Designing a minibinder against an Xre/MbcA/ParS-like antitoxin domain

The binder covers a surface in the C-terminal part of the target, where helices and neighboring loops present a mix of hydrophobic, polar and charged side chains. The target is a bacterial antitoxin Xre/MbcA/ParS-like toxin-binding domain-containing protein, and the binder is a three-helix design of 63 residues.

Target sequence: MACRIMPSGTMHTGSSPMENIKELTKFMGGRSVVGTPKSDFEFIKIIRNGLPSKVIGCVVNSSAISEDVITNSLRIAKRTAARRKATATKLKPAESELIYRFSKVLVTATAILGDRDKARAWLLTENRALYGNRPIELLDTAIGFEDVKDVLYRIEYGVYS

Starting binder: ESLEEAIEFLRAVARRALRAIRSGESLRQYVRILREYRKRFADLSPSITDILDDYLNVVEQVL

Computed backbone of the complex, before any changes:
Amino acid sequence: MACRIMPSGTMHTGSSPMENIKELTKFMGGRSVVGTPKSDFEFIKIIRNGLPSKVIGCVVNSSAISEDVITNSLRIAKRTAARRKATATKLKPAESELIYRFSKVLVTATAILGDRDKARAWLLTENRALYGNRPIELLDTAIGFEDVKDVLYRIEYGVYS
Amino acid sequence: ESLEEAIEFLRAVARRALRAIRSGESLRQYVRILREYRKRFADLSPSITDILDDYLNVVEQVL
């Protein structure tokens, strides 16, 4: 894994496009769903504890991507997702991680590309740098998630090298 | 015109393309330039062509 050196002088009024906790929290349904994490690190505890099942509806609404597309691409069984919603039980940590990855990528792409429609199109379109896969299809593994983030990093920062 | 100068030109084009994507300005000129350079550098370093492909994937899907 290549180490990337960011320019120093890191006082930003907002987060970088790669770290936008406020937008991520809002995307995932706000305080009632994810609490008030101050950093990606604080999301670790939230994921380990399990997200409320209503997070699925929240990310569907925020992304305008259907639940079927999201759950199929993330390899979350439809029966499992339906049961979680019907019983109002929390998602398992593994399911919560997948929803977090999806949300993180789409929020990041939105910040980089300037609007949600462009980010959604990018997420759902076959990508040469990802071996012809759609970015959303690669989020079910840690390696795929890192590859998708690397593409976004290169788009935002590749002109600095 | 060295390889280094060509890379610097591509960086400037890519930066302008990203700004145009964000602002909704026309991307036609940038797509044309990026495609031409992708052809010219097809057999060069993957690090150059990967960056070109990243930007082309974005600008072409917005058209």

All structures and outcomes here are computed rather than measured, so real binding may differ. Each mutant is made from and compared with the template, meaning the best design so far. Mutations are always in the binder. Residues numbered above 100 are the target's, and lower numbers are the binder's unless I say otherwise.

1. I21->V shortens a helix 1 side chain that rests against target K118. Once it is introduced, the predicted interaction stays about the same, and the starting design remains the template. Valine still reaches K118 and adds a backbone hydrogen bond to it, which suggests the missing methyl group matters little.

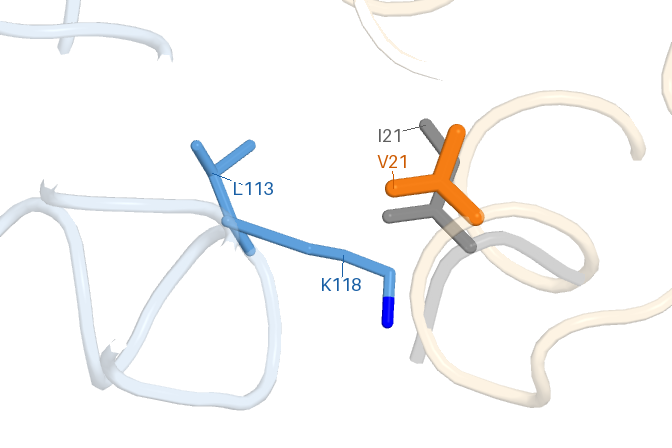
I21->V beside target L113 and K118, with the old side chain gray, the new one orange and target residues blue. In every panel, a dashed line is a polar contact in that particular model; a bond that most other predictions lack is treated as absent in the text.

2. D50->L, I51->L, D54->S and Q61->L all sit in helix 3. D50 has no steady partner, I51 grazes R154 and G158, D54 forms a salt bridge with R154, and Q61 lies on W122 and hydrogen-bonds to T125. The predicted call: far better, and this becomes the template. L50 now meets A129 and R154, L51 meets R154 and G158, and L61 covers A121, W122 and T125, while S54 makes only light contact. N57 gains hydrogen bonds to W122 and the E126 backbone. Broader nonpolar packing probably outweighs the lost salt bridge, though no single mutation can take the credit.

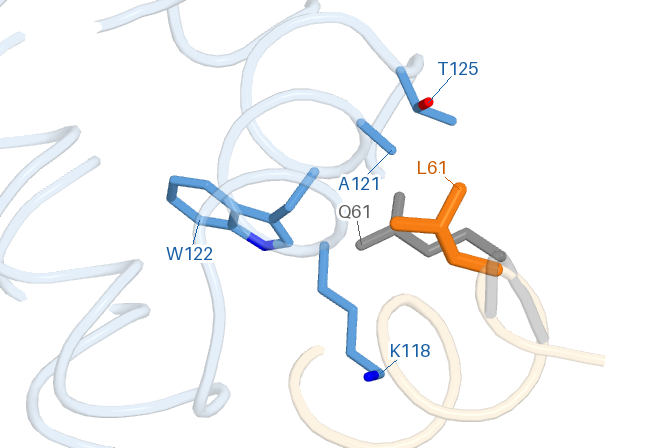
Q61->L with target K118, A121, W122 and T125.

3. R11->Y, L18->N and L50->G replace residues touching V159, I155 and the A129/R154 pair, respectively. This mutant shows greatly reduced predicted binding and is dropped. It has no reliable placement on the target, so its contacts are unknown. Losing two leucines plausibly costs packing, and glycine tends to loosen a helix.

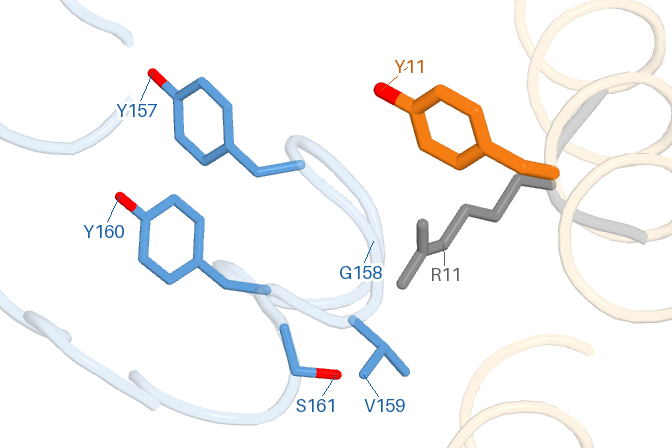
R11->Y overlaid on the template's pose, with target residues Y157 to S161.

4. R15->K, L18->V, N57->M and E60->D come together. R15 brushes Y157, L18 lies against I155, N57 hydrogen-bonds to W122, N127 and the E126 backbone, and E60 pairs with R128. My guess from the prediction is that the set weakens binding severely, so the template stands. No convincing complex emerges. Methionine cannot reproduce asparagine's hydrogen bonds, and the shorter aspartate may struggle to reach R128.

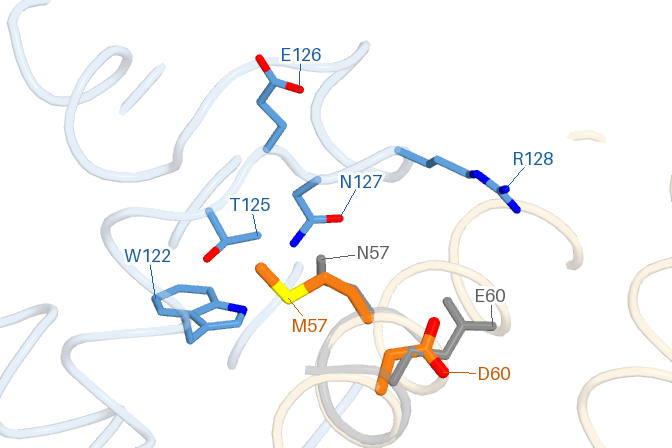
N57->M and E60->D with target W122, T125, E126, N127 and R128.

5. V58->E changes a helix 3 valine that contacts L113. The predicted effect on binding is strongly detrimental, and valine stays. The binder's position becomes uncertain, probably because burying a carboxylate in this hydrophobic patch means stripping away its water with little in return.

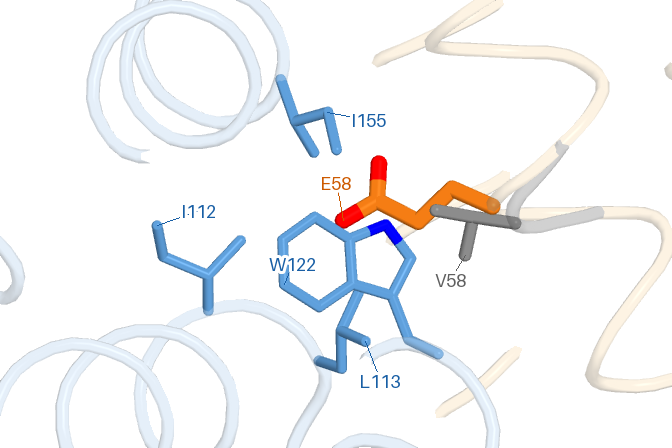
V58->E overlaid on the template's pose, with target I112, L113, W122 and I155.

6. I21->V, R22->Y, Y55->W and V62->A span helices 1 and 3. I21 and V62 touch K118, R22 bonds to the I112 backbone and pairs with E156, and Y55 bonds to the R154 and I155 backbones. All told, the mutant is predicted to bind far more weakly and is discarded. Y22 leans on L113 without either polar link, W55 loses I155 and meets Y157 and G158, and A62 loses K118. Since I21->V alone was neutral earlier, the other three are likelier culprits.

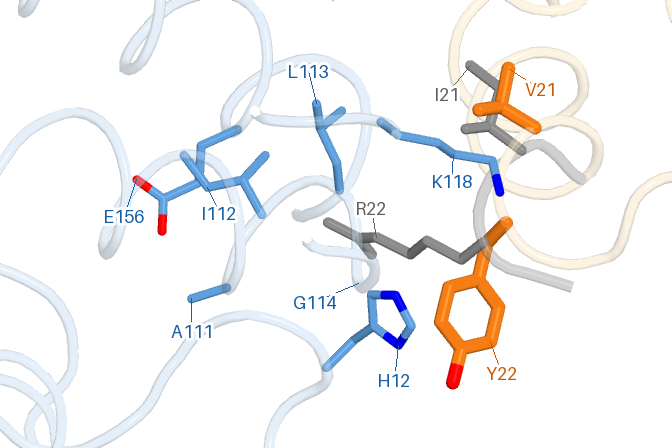
R22->Y and I21->V with target residues including I112, L113, K118 and E156.

7. R11->M, R22->Y, N57->R and L61->M alter, in order, the contact with V159, the links to I112 and E156, the hydrogen bonds around N127, and the packing around W122. Once they are introduced, the predicted interaction weakens sharply, leaving the template unchanged. There is no trustworthy pose to inspect, but disrupting polar anchors on both helices is a reasonable explanation.

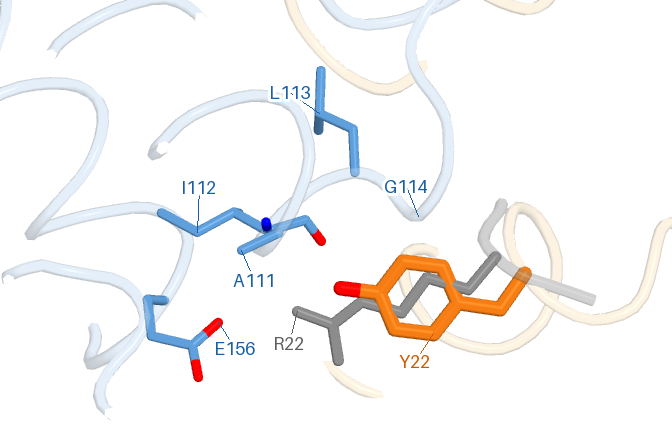
R22->Y overlaid on the template's pose, with target A111 to G114 and E156.

8. R38->F replaces a helix 2 arginine lying near the similarly charged R128. The predicted call: far worse, so arginine stays. F38 finds no lasting partner, and R11 loses V159. Removing a repulsion might have been expected to help, and the contacts do not explain a drop this large.

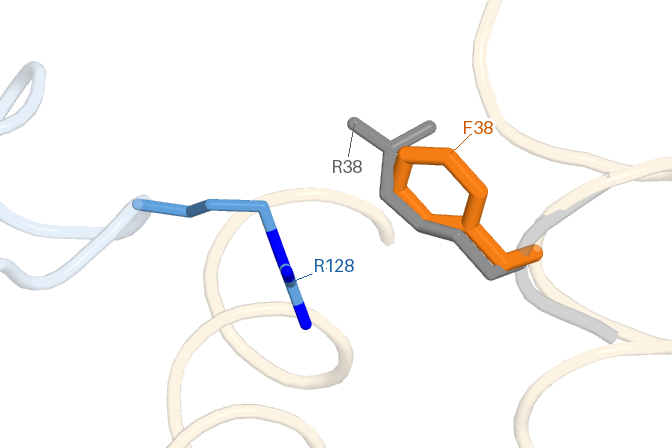
R38->F with target R128.

9. R11->A trims the helix 1 side chain that rests on V159. The mutant shows improved predicted binding and becomes the template. A11 only grazes target M6, but R15 now contacts that methionine, and S47 and I48 meet Y160. Y55 gives up its bond to the R154 backbone. The gain may come indirectly, from the target's two ends settling differently around the binder.

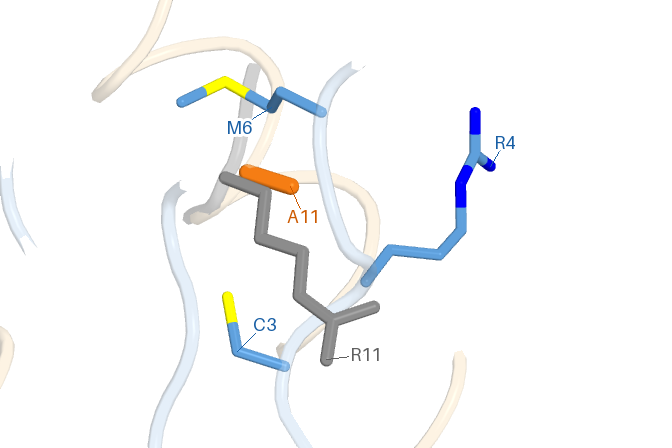
R11->A with target C3, R4 and M6, the old binder overlaid on the new pose.

10. R38->K, L51->R and L61->Y change the arginine near R128, the leucine against R154 and G158 to Y160, and the leucine on A121, W122 and T125. Going by the prediction, my guess is that they weaken binding greatly, and none is kept. The binder cannot be placed with confidence. R51 could repel R154, and tyrosine may be too large at position 61.

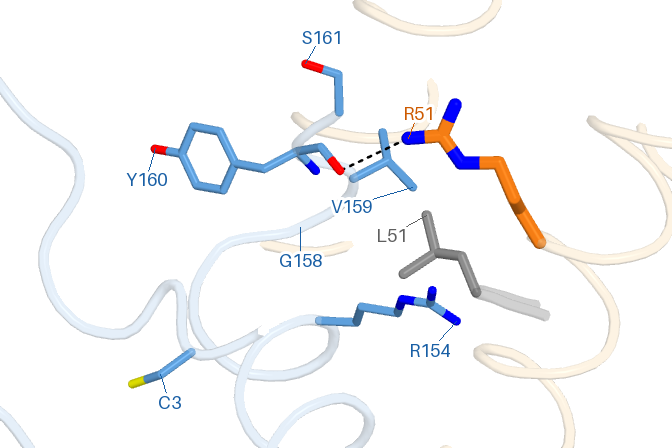
L51->R with target C3, R154 and G158 to S161.

11. R15->I, L18->V and L61->A each shrink a side chain. R15 touches target M6, L18 skims I112, I155 and E156, and L61 covers A121, W122 and T125. The computed effect is strongly detrimental, and the template holds. I15 contacts target M6 and P7, V18 remains marginal, and A61 loses A121. Underfilling the site at 61 may contribute, despite new contacts by S54 and V58, but the three mutations cannot be separated.

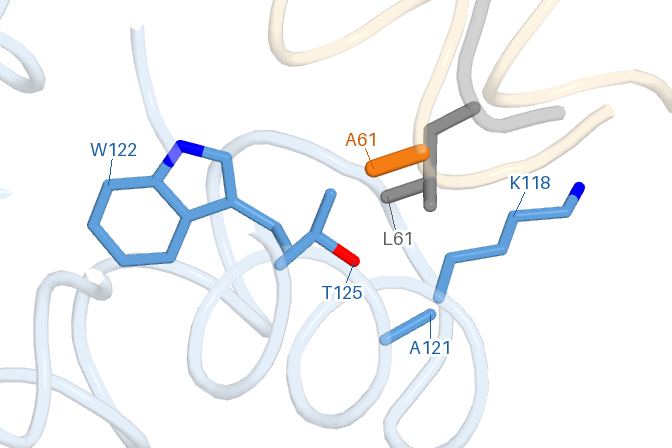
L61->A with target K118, A121, W122 and T125.

12. A11->E, L18->T, D53->E and N57->H involve two lightly engaged helix 1 residues, the aspartate paired with R128, and the asparagine bonded to W122, E126 and N127. All told, the mutant is expected to bind far more weakly and is set aside. No dependable binding mode appears. Histidine may not match asparagine's hydrogen-bond geometry, although the other changes could also be responsible.

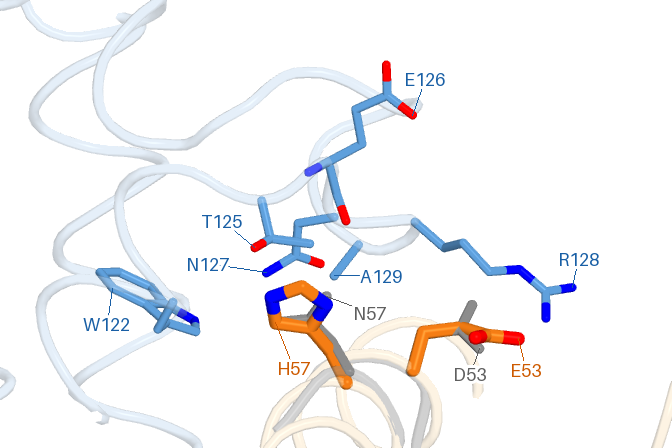
N57->H and D53->E with target W122 and T125 to A129.

13. L61->W enlarges the residue lying on A121, W122 and T125. Once it is introduced, the modelled interaction weakens drastically, so leucine stays. The complex is no longer well defined. This mutation isolates position 61 and suggests that an indole ring is too bulky for the site.

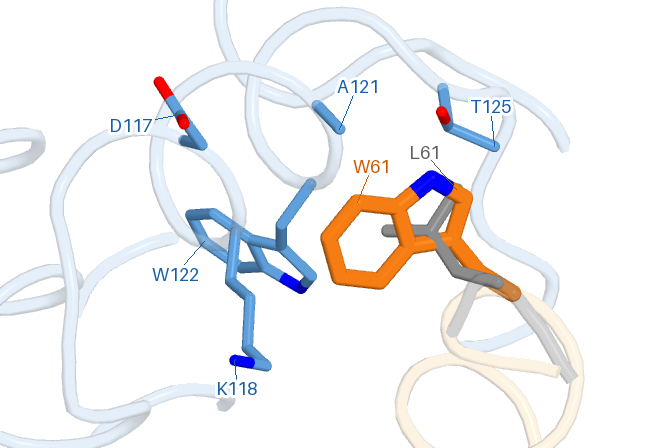
L61->W with target D117, K118, A121, W122 and T125.

14. V62->N changes a residue near the end of helix 3 that touches K118. The predicted call: better, and it joins the template. N62 keeps that contact, V58 gains W122, and Y55 regains its bond to the R154 backbone, while I21 loses L113. An amide may suit the lysine's polar surroundings, though no new hydrogen bond from N62 shows up.

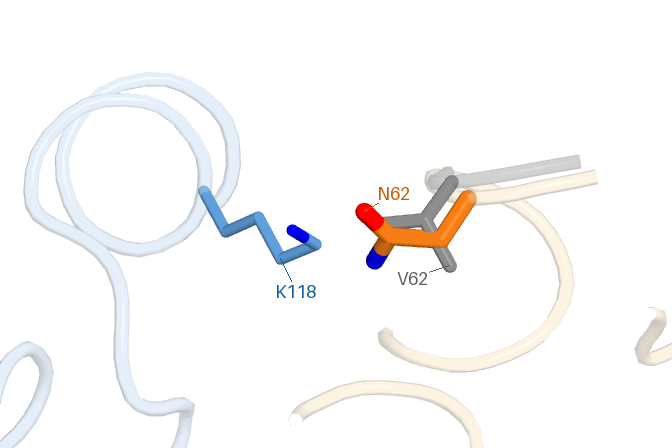
V62->N with target K118.

15. R38->H, S47->R, L51->E and Y55->L arrive together. R38 is near R128, S47 touches Y160 and S161, L51 touches R154, G158 and Y160, and Y55 bonds to the R154 and I155 backbones. The mutant shows essentially unchanged predicted binding and is not adopted. H38 and R47 make only glancing contacts, E51 retains the packing and bonds to the V159 backbone, and L55, A11 and A14 meet Y160. These gains seem to offset the hydrogen bonds lost from Y55 and between N57 and W122.

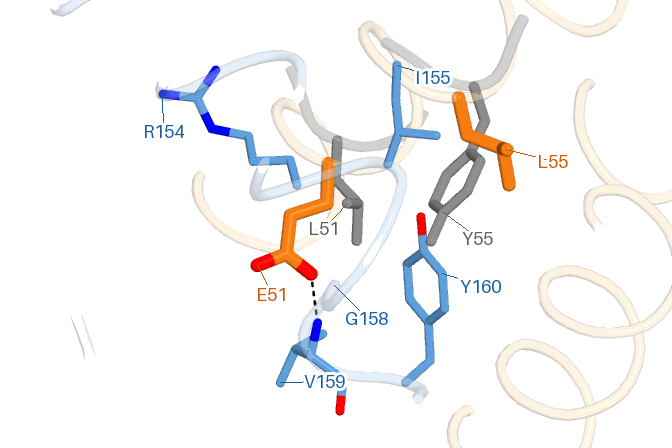
L51->E and Y55->L with target R154, I155 and G158 to Y160.

16. I7->R replaces a helix 1 residue that only brushes target I5 and Y160. My guess from the prediction is that it weakens binding, so isoleucine stays. R7 has no stable partner, I48 and L51 lose Y160, and S47 loses S161. The isoleucine may help seat the target's tail against helix 3.

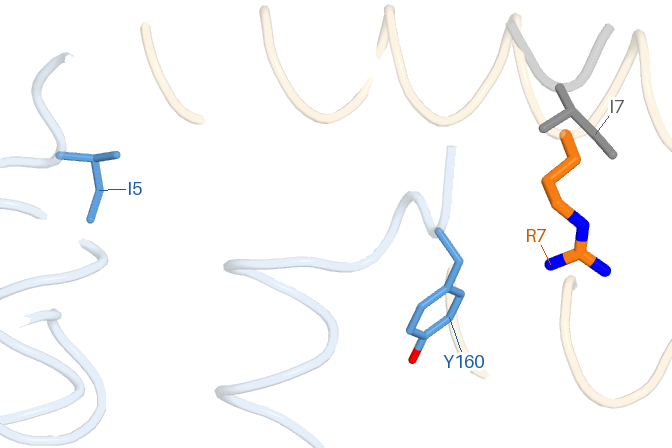
I7->R with target I5 and Y160.

17. I7->L, R22->E and Y55->E affect that same light contact, the links to I112 and E156, and the backbone bonds to R154 and I155. The predicted effect is highly detrimental, and the template is retained. The binder has no clear docking position. E22 would put an acid near E156, and E55 cannot donate a hydrogen bond as tyrosine does, so both may contribute.

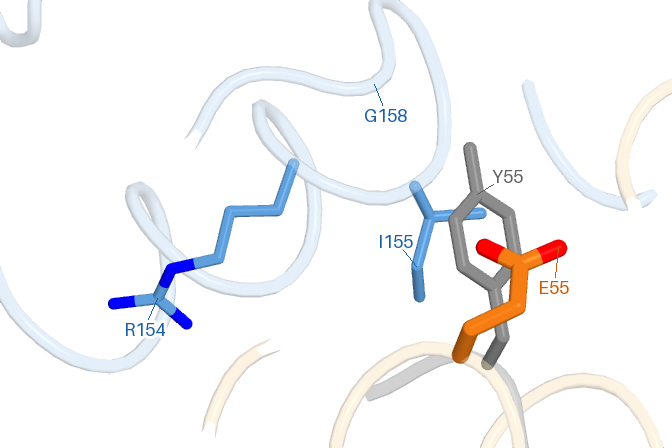
Y55->E overlaid on the template's pose, with target R154, I155 and G158.

18. A11->R, A14->N and L44->V change two helix 1 alanines and a loop leucine, none in steady contact with the target. All told, the mutant is predicted to bind more strongly and becomes the template. R11 rests on G158 and bonds to its backbone, N14 bonds to the I155 backbone, and V44 stays uninvolved. S45 gains a hydrogen bond to Y160, while R22 loses its salt bridge with E156. The new hydrogen bonds probably help. Since removing R11 was favorable earlier, its value seems to depend on its surroundings.

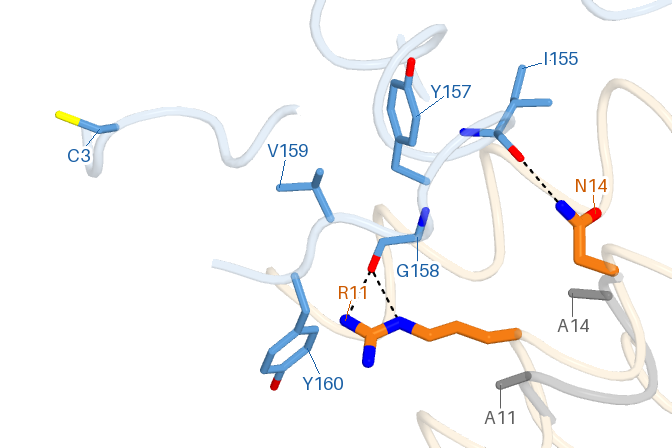
A11->R and A14->N with target C3, I155 and Y157 to Y160.

19. R22->D, S47->V and V58->F replace the arginine bonded to the I112 backbone, the serine against Y160 and bonded to the S161 backbone, and the valine on I155. Once they are introduced, the predicted interaction weakens greatly, and they are not kept. No credible pose remains. The first two remove side-chain hydrogen-bond donors, and phenylalanine may crowd the center of the interface.

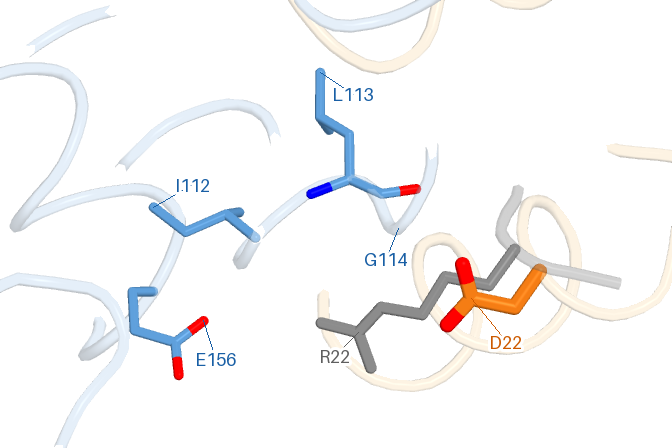
R22->D overlaid on the template's pose, with target I112, L113, G114 and E156.

The best design overall is mutant 18, with a confidently modelled interface and far better predicted binding than the start. It carries A14->N, L44->V, D50->L, I51->L, D54->S, Q61->L and V62->N, with position 11 back at arginine.

Final binder: ESLEEAIEFLRAVNRRALRAIRSGESLRQYVRILREYRKRFADVSPSITLLLDSYLNVVELNL

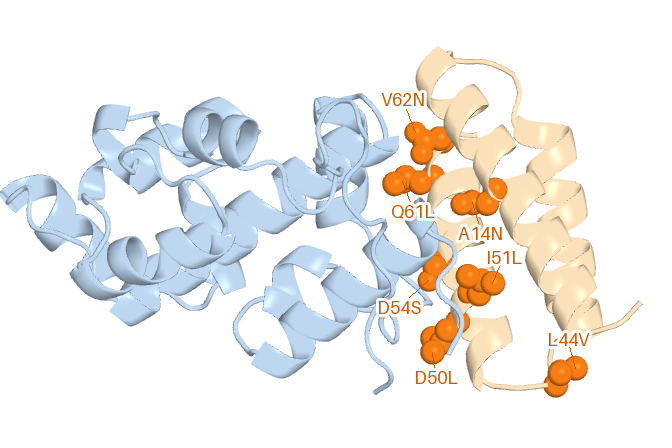
The final complex, with the target pale blue, the binder pale orange and side chains that differ from the start as orange spheres.

Against this target, the predictions favor a helix 3 face built around modestly sized nonpolar side chains: leucine at 61 over A121, W122 and T125, valine at 58 by L113 and I155, and leucines at 50 and 51 with a small S54 around R154. Alongside it they favor polar partners, with N57 bonding to W122 and N127, the acids D53 and E60 pairing with R128, and asparagine at 62 beside K118. On helix 1, L18 and I21 rest on I155 and K118, while R11, N14 and R22 hydrogen-bond to the target backbone. I7, S45 and S47 gather around Y160. The evidence is most direct for positions 7, 58, 61 and 62, each changed alone, whereas most other preferences rest on combined mutations or modelled contacts.

The predictions disfavor an acid at 58, tryptophan at 61, arginine at 7 and, for unclear reasons, phenylalanine at 38. Every mutant replacing L18, R22 or N57 also fares far worse, though always with other changes present. There appears to be more freedom at 21, and at 51 and 55 when new contacts with the target's tail make up for those lost.